The target is a type II toxin-antitoxin system RelE/ParE family toxin from Actinomycetes.

Target sequence: MGERYEIELEAEVQQWLDSLPPADYLRVMKLADFLADHAETLGEPQTRHLGGKLRELRFSLHRREQRITYWLAPARRIVMLTVFHKTRMRETAEVDRAHAAQQRCEAKHRPANSHEIYDRNVKEEEL

Starting binder sequence: MEVRVEEREEGVYSVSIFLSREEAEGEEQGRKLLEAMRELKRRLGPLHRLRIVSPLDSSPEVISFLLYKVSPEELQ

All structures and effects on binding described here are computed predictions, not measurements.

## R49I

Binder R49, in strand 3, only grazes the target's loop from D119 to V122. Replacing it with isoleucine is predicted to destabilize the complex severely, and the starting design remains the template. The mutant cannot be placed reliably on the target. Arginine may suit this polar loop better than a branched hydrocarbon does, but its faint contacts do not explain so large a loss.

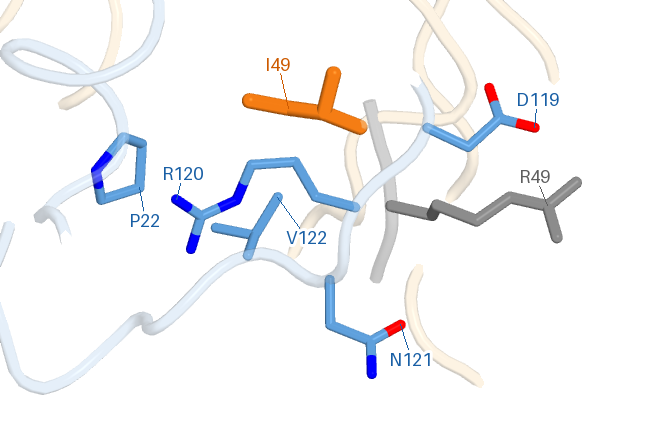
R49I laid onto the template's pose near target D119 to V122, with the old side chain gray, the new one orange and target residues blue. In every panel, a dashed line is a polar contact in that particular model; the text goes by what most predictions agree on, which may be fewer bonds.

## Q29D

In helix 1, binder Q29 lies against target R27 and hydrogen-bonds to it. With aspartate here, predicted affinity is lower, so the edit is dropped. No dependable binding arrangement emerges. Although a negative charge looks like a good match for arginine, the shorter side chain may be unable to reproduce glutamine's contact.

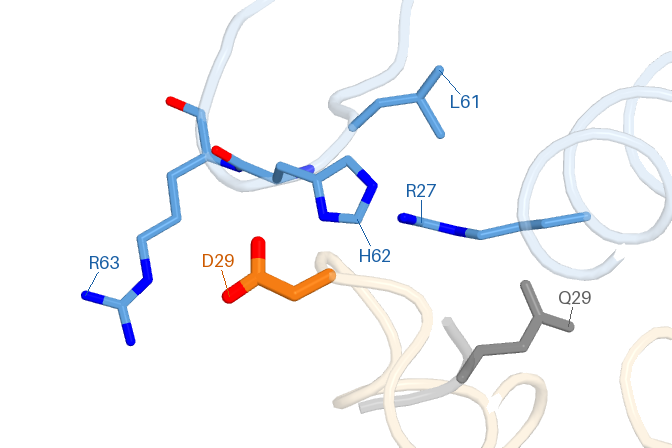
Q29D laid onto the template's pose, with target R27, L61, H62 and R63.

## I52Y

Binder I52, in strand 3, touches target Y25, M29 and Y118 and pairs with the backbone of Y118. Tyrosine in its place is predicted to stabilize the complex, and this mutant becomes the template.

Y52 gives up Y118 but lies along the target's helical residues Y25, M29, K30 and D33, hydrogen-bonding to D33 and, through its backbone, to Y25. Binder S54 also gains a hydrogen bond to D33, while a few packing contacts elsewhere are lost. Broader coverage of the helix by the ring probably accounts for the gain.

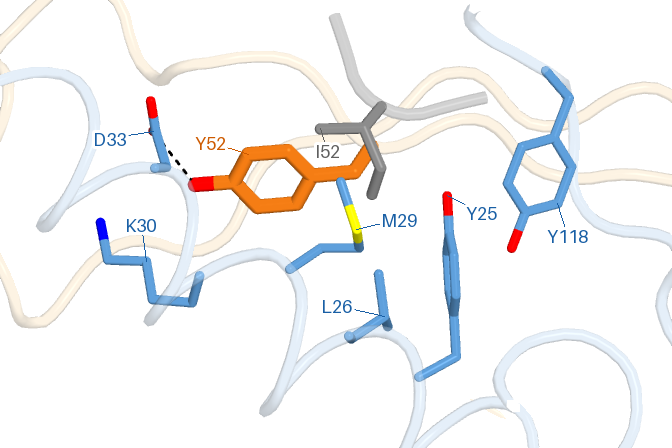
I52Y among target Y25, M29, K30, D33 and Y118.

## R38E/L50W

Binder R38, in helix 1, rests on target L127. Binder L50, in strand 3, sits against target Y25, L26 and V122 and pairs with the backbone of R120. The double mutant has much lower predicted affinity and is set aside.

E38 has no lasting contact, and W50 keeps the backbone bond but loses Y25. The indole may be too bulky for this site, though the charge reversal could also be responsible.

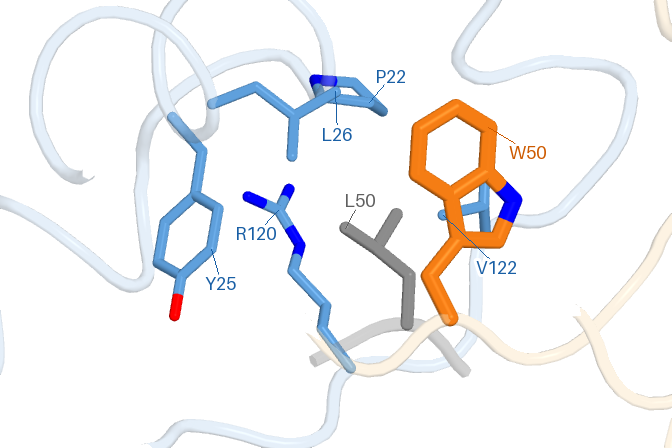
L50W with target P22, Y25, L26, R120 and V122.

## Y52R

Arginine replaces the binder tyrosine that spans target Y25, M29, K30 and D33. The edit is predicted to destabilize the complex, and the template keeps Y52.

R52 forms salt bridges with target D33 and E116, hydrogen-bonds to H115 and still touches M29. However, it leaves Y25 and K30 and approaches the like charge of target R4, and binder S54 loses its bond to D33. The new ion pairs apparently do not repay these costs.

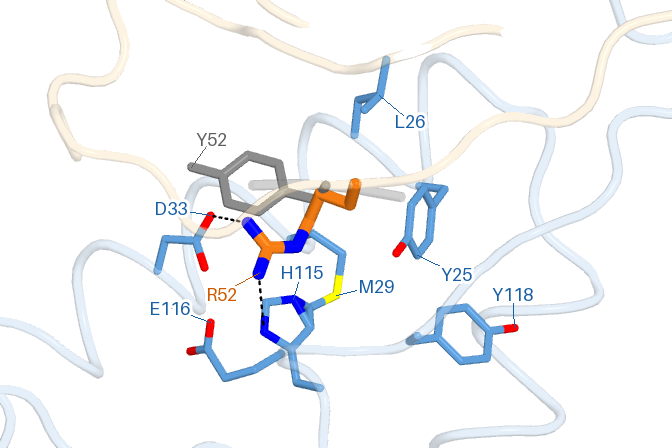
Y52R with target Y25, M29, D33, H115 and E116.

## Y52G/P60A

This mutant removes the binder's Y52 ring from the target helix and changes loop residue P60, which only brushes target K30. Predicted affinity is lower, and neither edit is kept.

G52 pairs with the backbone of target Y118 but has no side chain to cover the helix, and the bond from binder S54 to D33 disappears. A60 is as peripheral as the proline. The missing ring is the likelier cause, although both edits may also loosen the backbone.

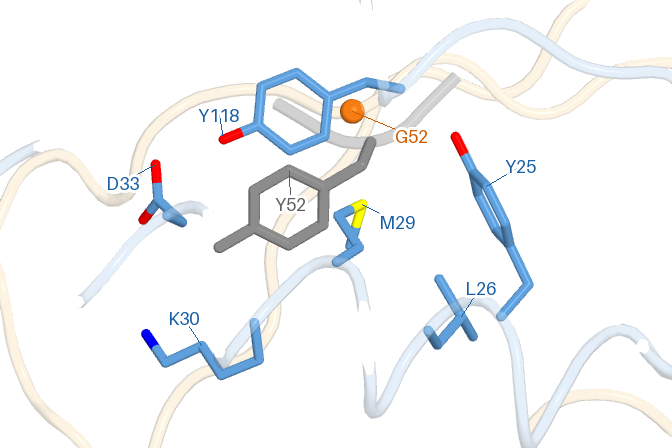
Y52G beside target Y25, M29, K30, D33 and Y118.

## S59A/F65Y

Binder loop residue S59 makes a backbone hydrogen bond to target K30, and binder F65, in strand 4, leans on target L26. Together the edits are predicted to destabilize the complex, leaving the template unchanged.

A59 loses steady contact and Y65 merely skims K30. The binder shifts, bringing its L34 and M37 onto L26 and breaking the salt bridge from its E27 to target R27. A hydroxyl may be unwelcome at the nonpolar L26 contact, but the effects of the two edits cannot be separated.

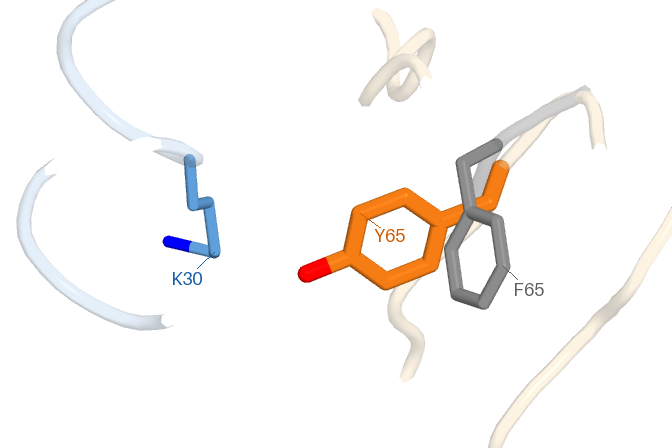
F65Y near target K30, with the old binder laid onto the new pose.

## H48F

Binder H48, in strand 3, pairs backbone to backbone with target V122. Phenylalanine leaves predicted affinity essentially unchanged, and the template retains histidine. F48 makes the same hydrogen bond, which suggests that the main chain does the work at this position.

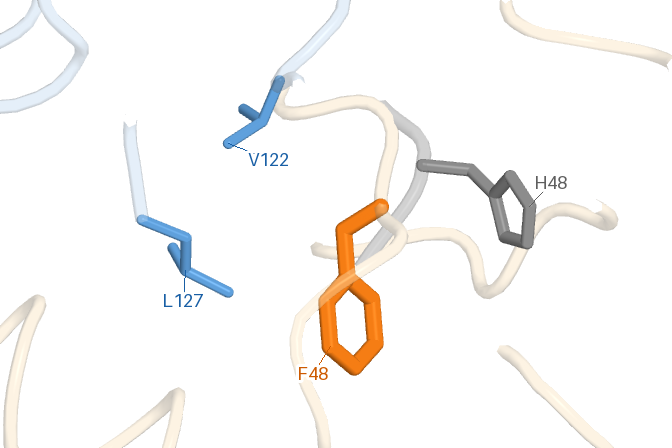
H48F with target V122 and L127.

## L50K

Lysine replaces binder L50, whose side chain nestles among target Y25, L26 and V122. Predicted affinity is far lower, and the leucine stays. The mutant has no trustworthy docked structure, so its contacts are unknown. A likely cause is the cost of stripping water from a charged amine to fit it into a hydrophobic site.

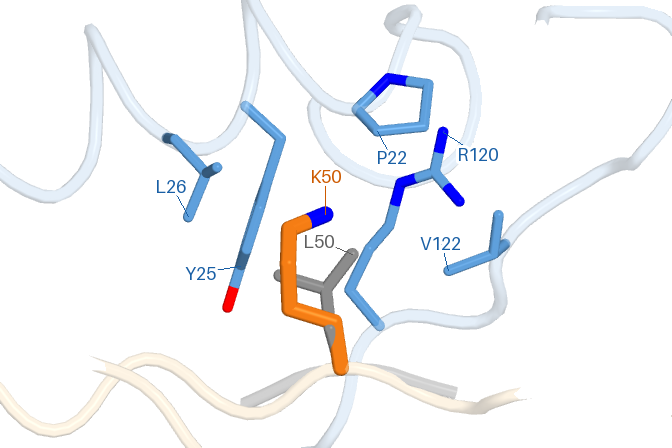
L50K laid onto the template's pose, among target P22, Y25, L26, R120 and V122.

## L47H/Y52F

Binder loop residue L47 touches target V122, while binder Y52 covers the target helix and hydrogen-bonds to D33. The pair of edits is predicted to leave the complex about as stable as before and is not carried forward.

H47 contacts target E124 instead of V122. F52 still lies on M29, K30 and D33, without tyrosine's hydrogen bonds. The ring thus seems to matter more than its hydroxyl, unless H47 offsets a loss.

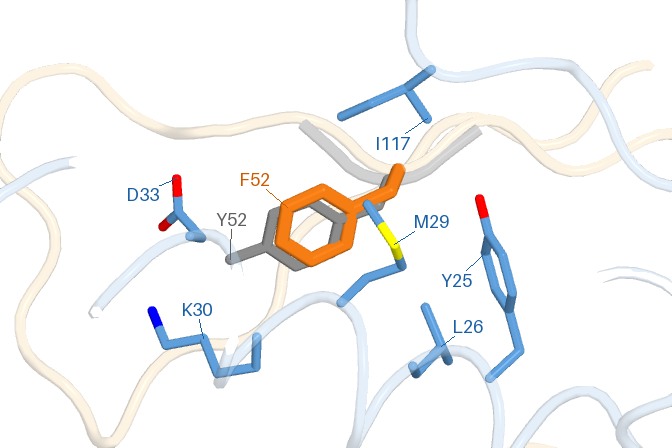
Y52F against target Y25, M29, K30 and D33.

## M37L

In the template, binder M37 of helix 1 touches only target P22. Leucine gives higher predicted affinity, and the mutant becomes the new template, carrying I52Y/M37L.

L37 reaches target P22, A23, L26 and L127, although binder K41 loses its contact with L127. The branched, less flexible side chain probably fits better into the nonpolar space between the target's helix and its C-terminal residue.

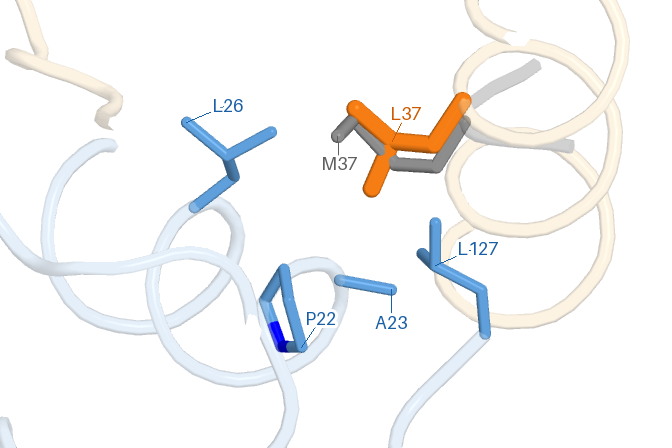
M37L with target P22, A23, L26 and L127.

## L47G/Y52L

These edits remove the binder side chain resting on target V122 and put leucine in place of the ring that spans target Y25 to D33. They are predicted to destabilize the complex greatly, and both are discarded.

G47 makes no persistent contact, L52 reaches only M29, and binder S54 no longer bonds to D33. Hydrophobicity alone seems insufficient at position 52, though the glycine may share the blame.

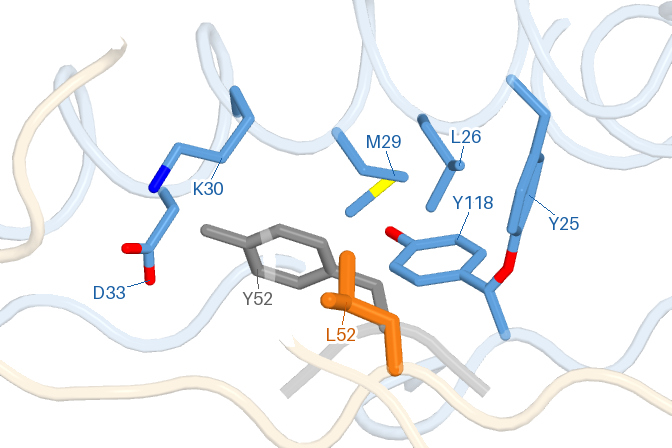
Y52L with target Y25, M29, K30 and D33.

## H48K

Lysine replaces binder H48, which meets target V122 only through the backbone. There is no appreciable change in predicted affinity, so the template stands. K48 preserves the backbone pairing. Since aromatic and charged replacements are both tolerated, this side chain probably contributes little to recognition.

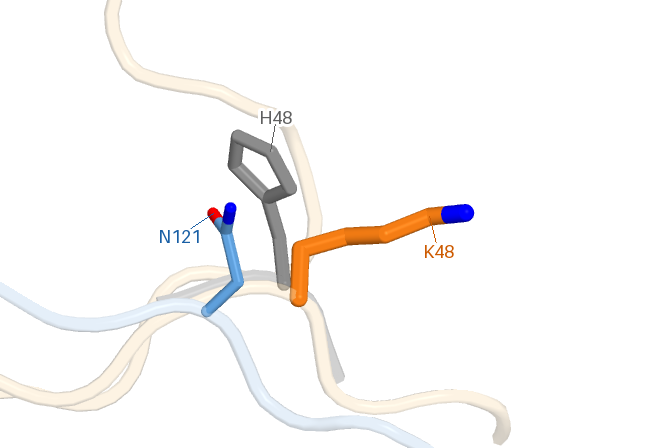
H48K beside target N121.

## Y52I

This edit returns binder Y52, with its contacts to target Y25, M29, K30 and D33, to the starting isoleucine, now alongside binder L37. Predicted affinity is much lower, and tyrosine is retained.

I52 touches target Y25, M29 and Y118 but reaches neither K30 nor D33. As a single edit, it supports the inference that an aromatic ring serves this position better than an aliphatic chain.

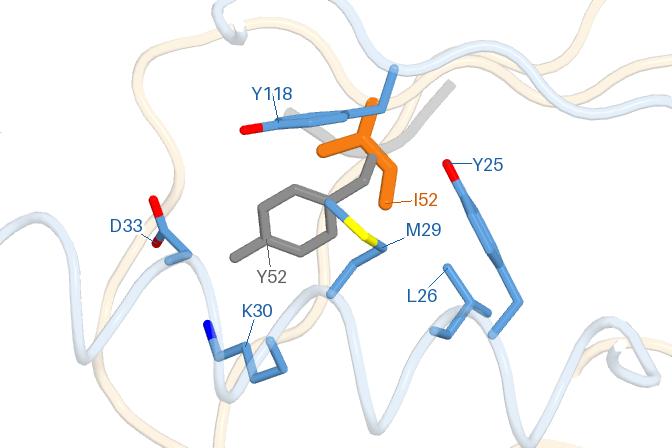
Y52I among target Y25, M29, K30, D33 and Y118.

## Q29R/S54F

Binder Q29 lies against target R27, and binder loop residue S54 hydrogen-bonds to target D33. Changing both is predicted to destabilize the complex strongly, so the template keeps its residues.

R29 still touches R27, placing two positive side chains together. F54 contacts target R4, M29 and D33 but cannot supply serine's hydrogen bond. Charge repulsion, a nonpolar ring against a carboxylate, or both could explain the loss.

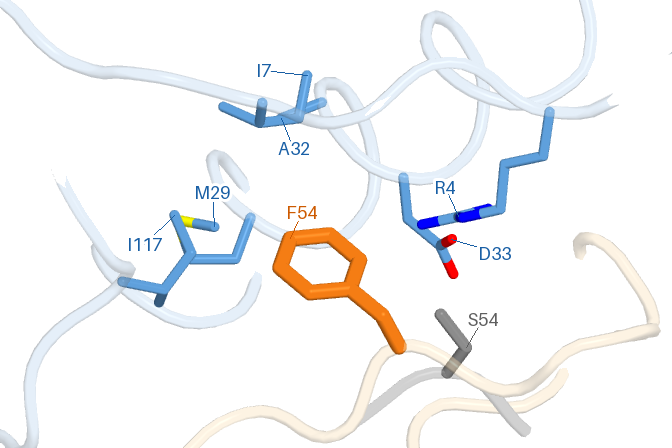
S54F with target R4, I7, M29, A32, D33 and I117.

## L50M/F65M

In the template, binder L50 touches target L26 and V122 and pairs with the backbone of R120, while binder F65 also meets L26. Methionine at both positions is predicted to stabilize the complex, and both edits are kept.

M50 preserves leucine's contacts and adds packing against target P22, Y25 and R120. M65 stays on L26, and binder R49 gains a hydrogen bond to the backbone of target D119. A flexible, uncharged chain at position 50 may fill the site without tryptophan's bulk or lysine's charge, but neither edit is tested alone, so the credit belongs to the pair.

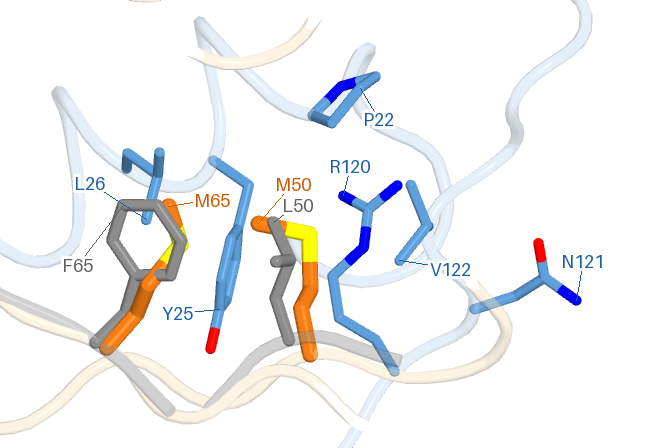
L50M/F65M with target P22, Y25, L26, R120, N121 and V122.

## What the target wants from a binder

The best design overall is M37L/L50M/I52Y/F65M, with a confidently modelled interface and far higher predicted affinity than the starting binder.

Final binder sequence: MEVRVEEREEGVYSVSIFLSREEAEGEEQGRKLLEALRELKRRLGPLHRMRYVSPLDSSPEVISMLLYKVSPEELQ

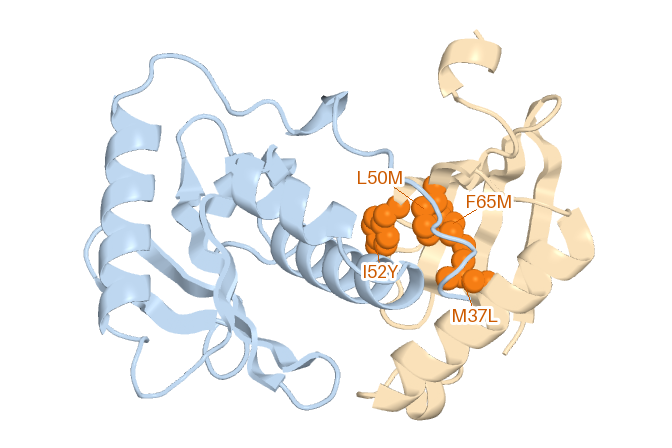
The whole final complex, with the target pale blue, the binder pale orange and the side chains that differ from the start as orange spheres.

The predictions favor medium-sized nonpolar side chains over the target surface formed by P22, A23, Y25, L26, V122 and L127. The binder supplies leucine at 37 and methionines, as a pair, at 50 and 65. At binder position 52 they favor an aromatic ring extending across target M29, K30 and D33. Tyrosine has the best support, and phenylalanine may also serve.

Polar contacts surround this core. Binder positions 48 and 50 pair with the backbone of target V122 and R120, and the side chain at 48 tolerates change. The favored design also keeps binder R49 along the target's D119 to N121, E27 and Q29 at target R27, S54 at target D33, and the backbones of S59 and V62 bonded to target K30.

The predictions disfavor lysine at binder position 50, isoleucine at 49, aspartate at 29 and the non-aromatic residues tried at 52. R38E, L50W, L47G, Q29R, S54F, S59A, P60A and F65Y appear only in unfavorable pairs, so the case against each is less certain. On this target, close nonpolar fit appears a better guide than adding charges to match nearby residues.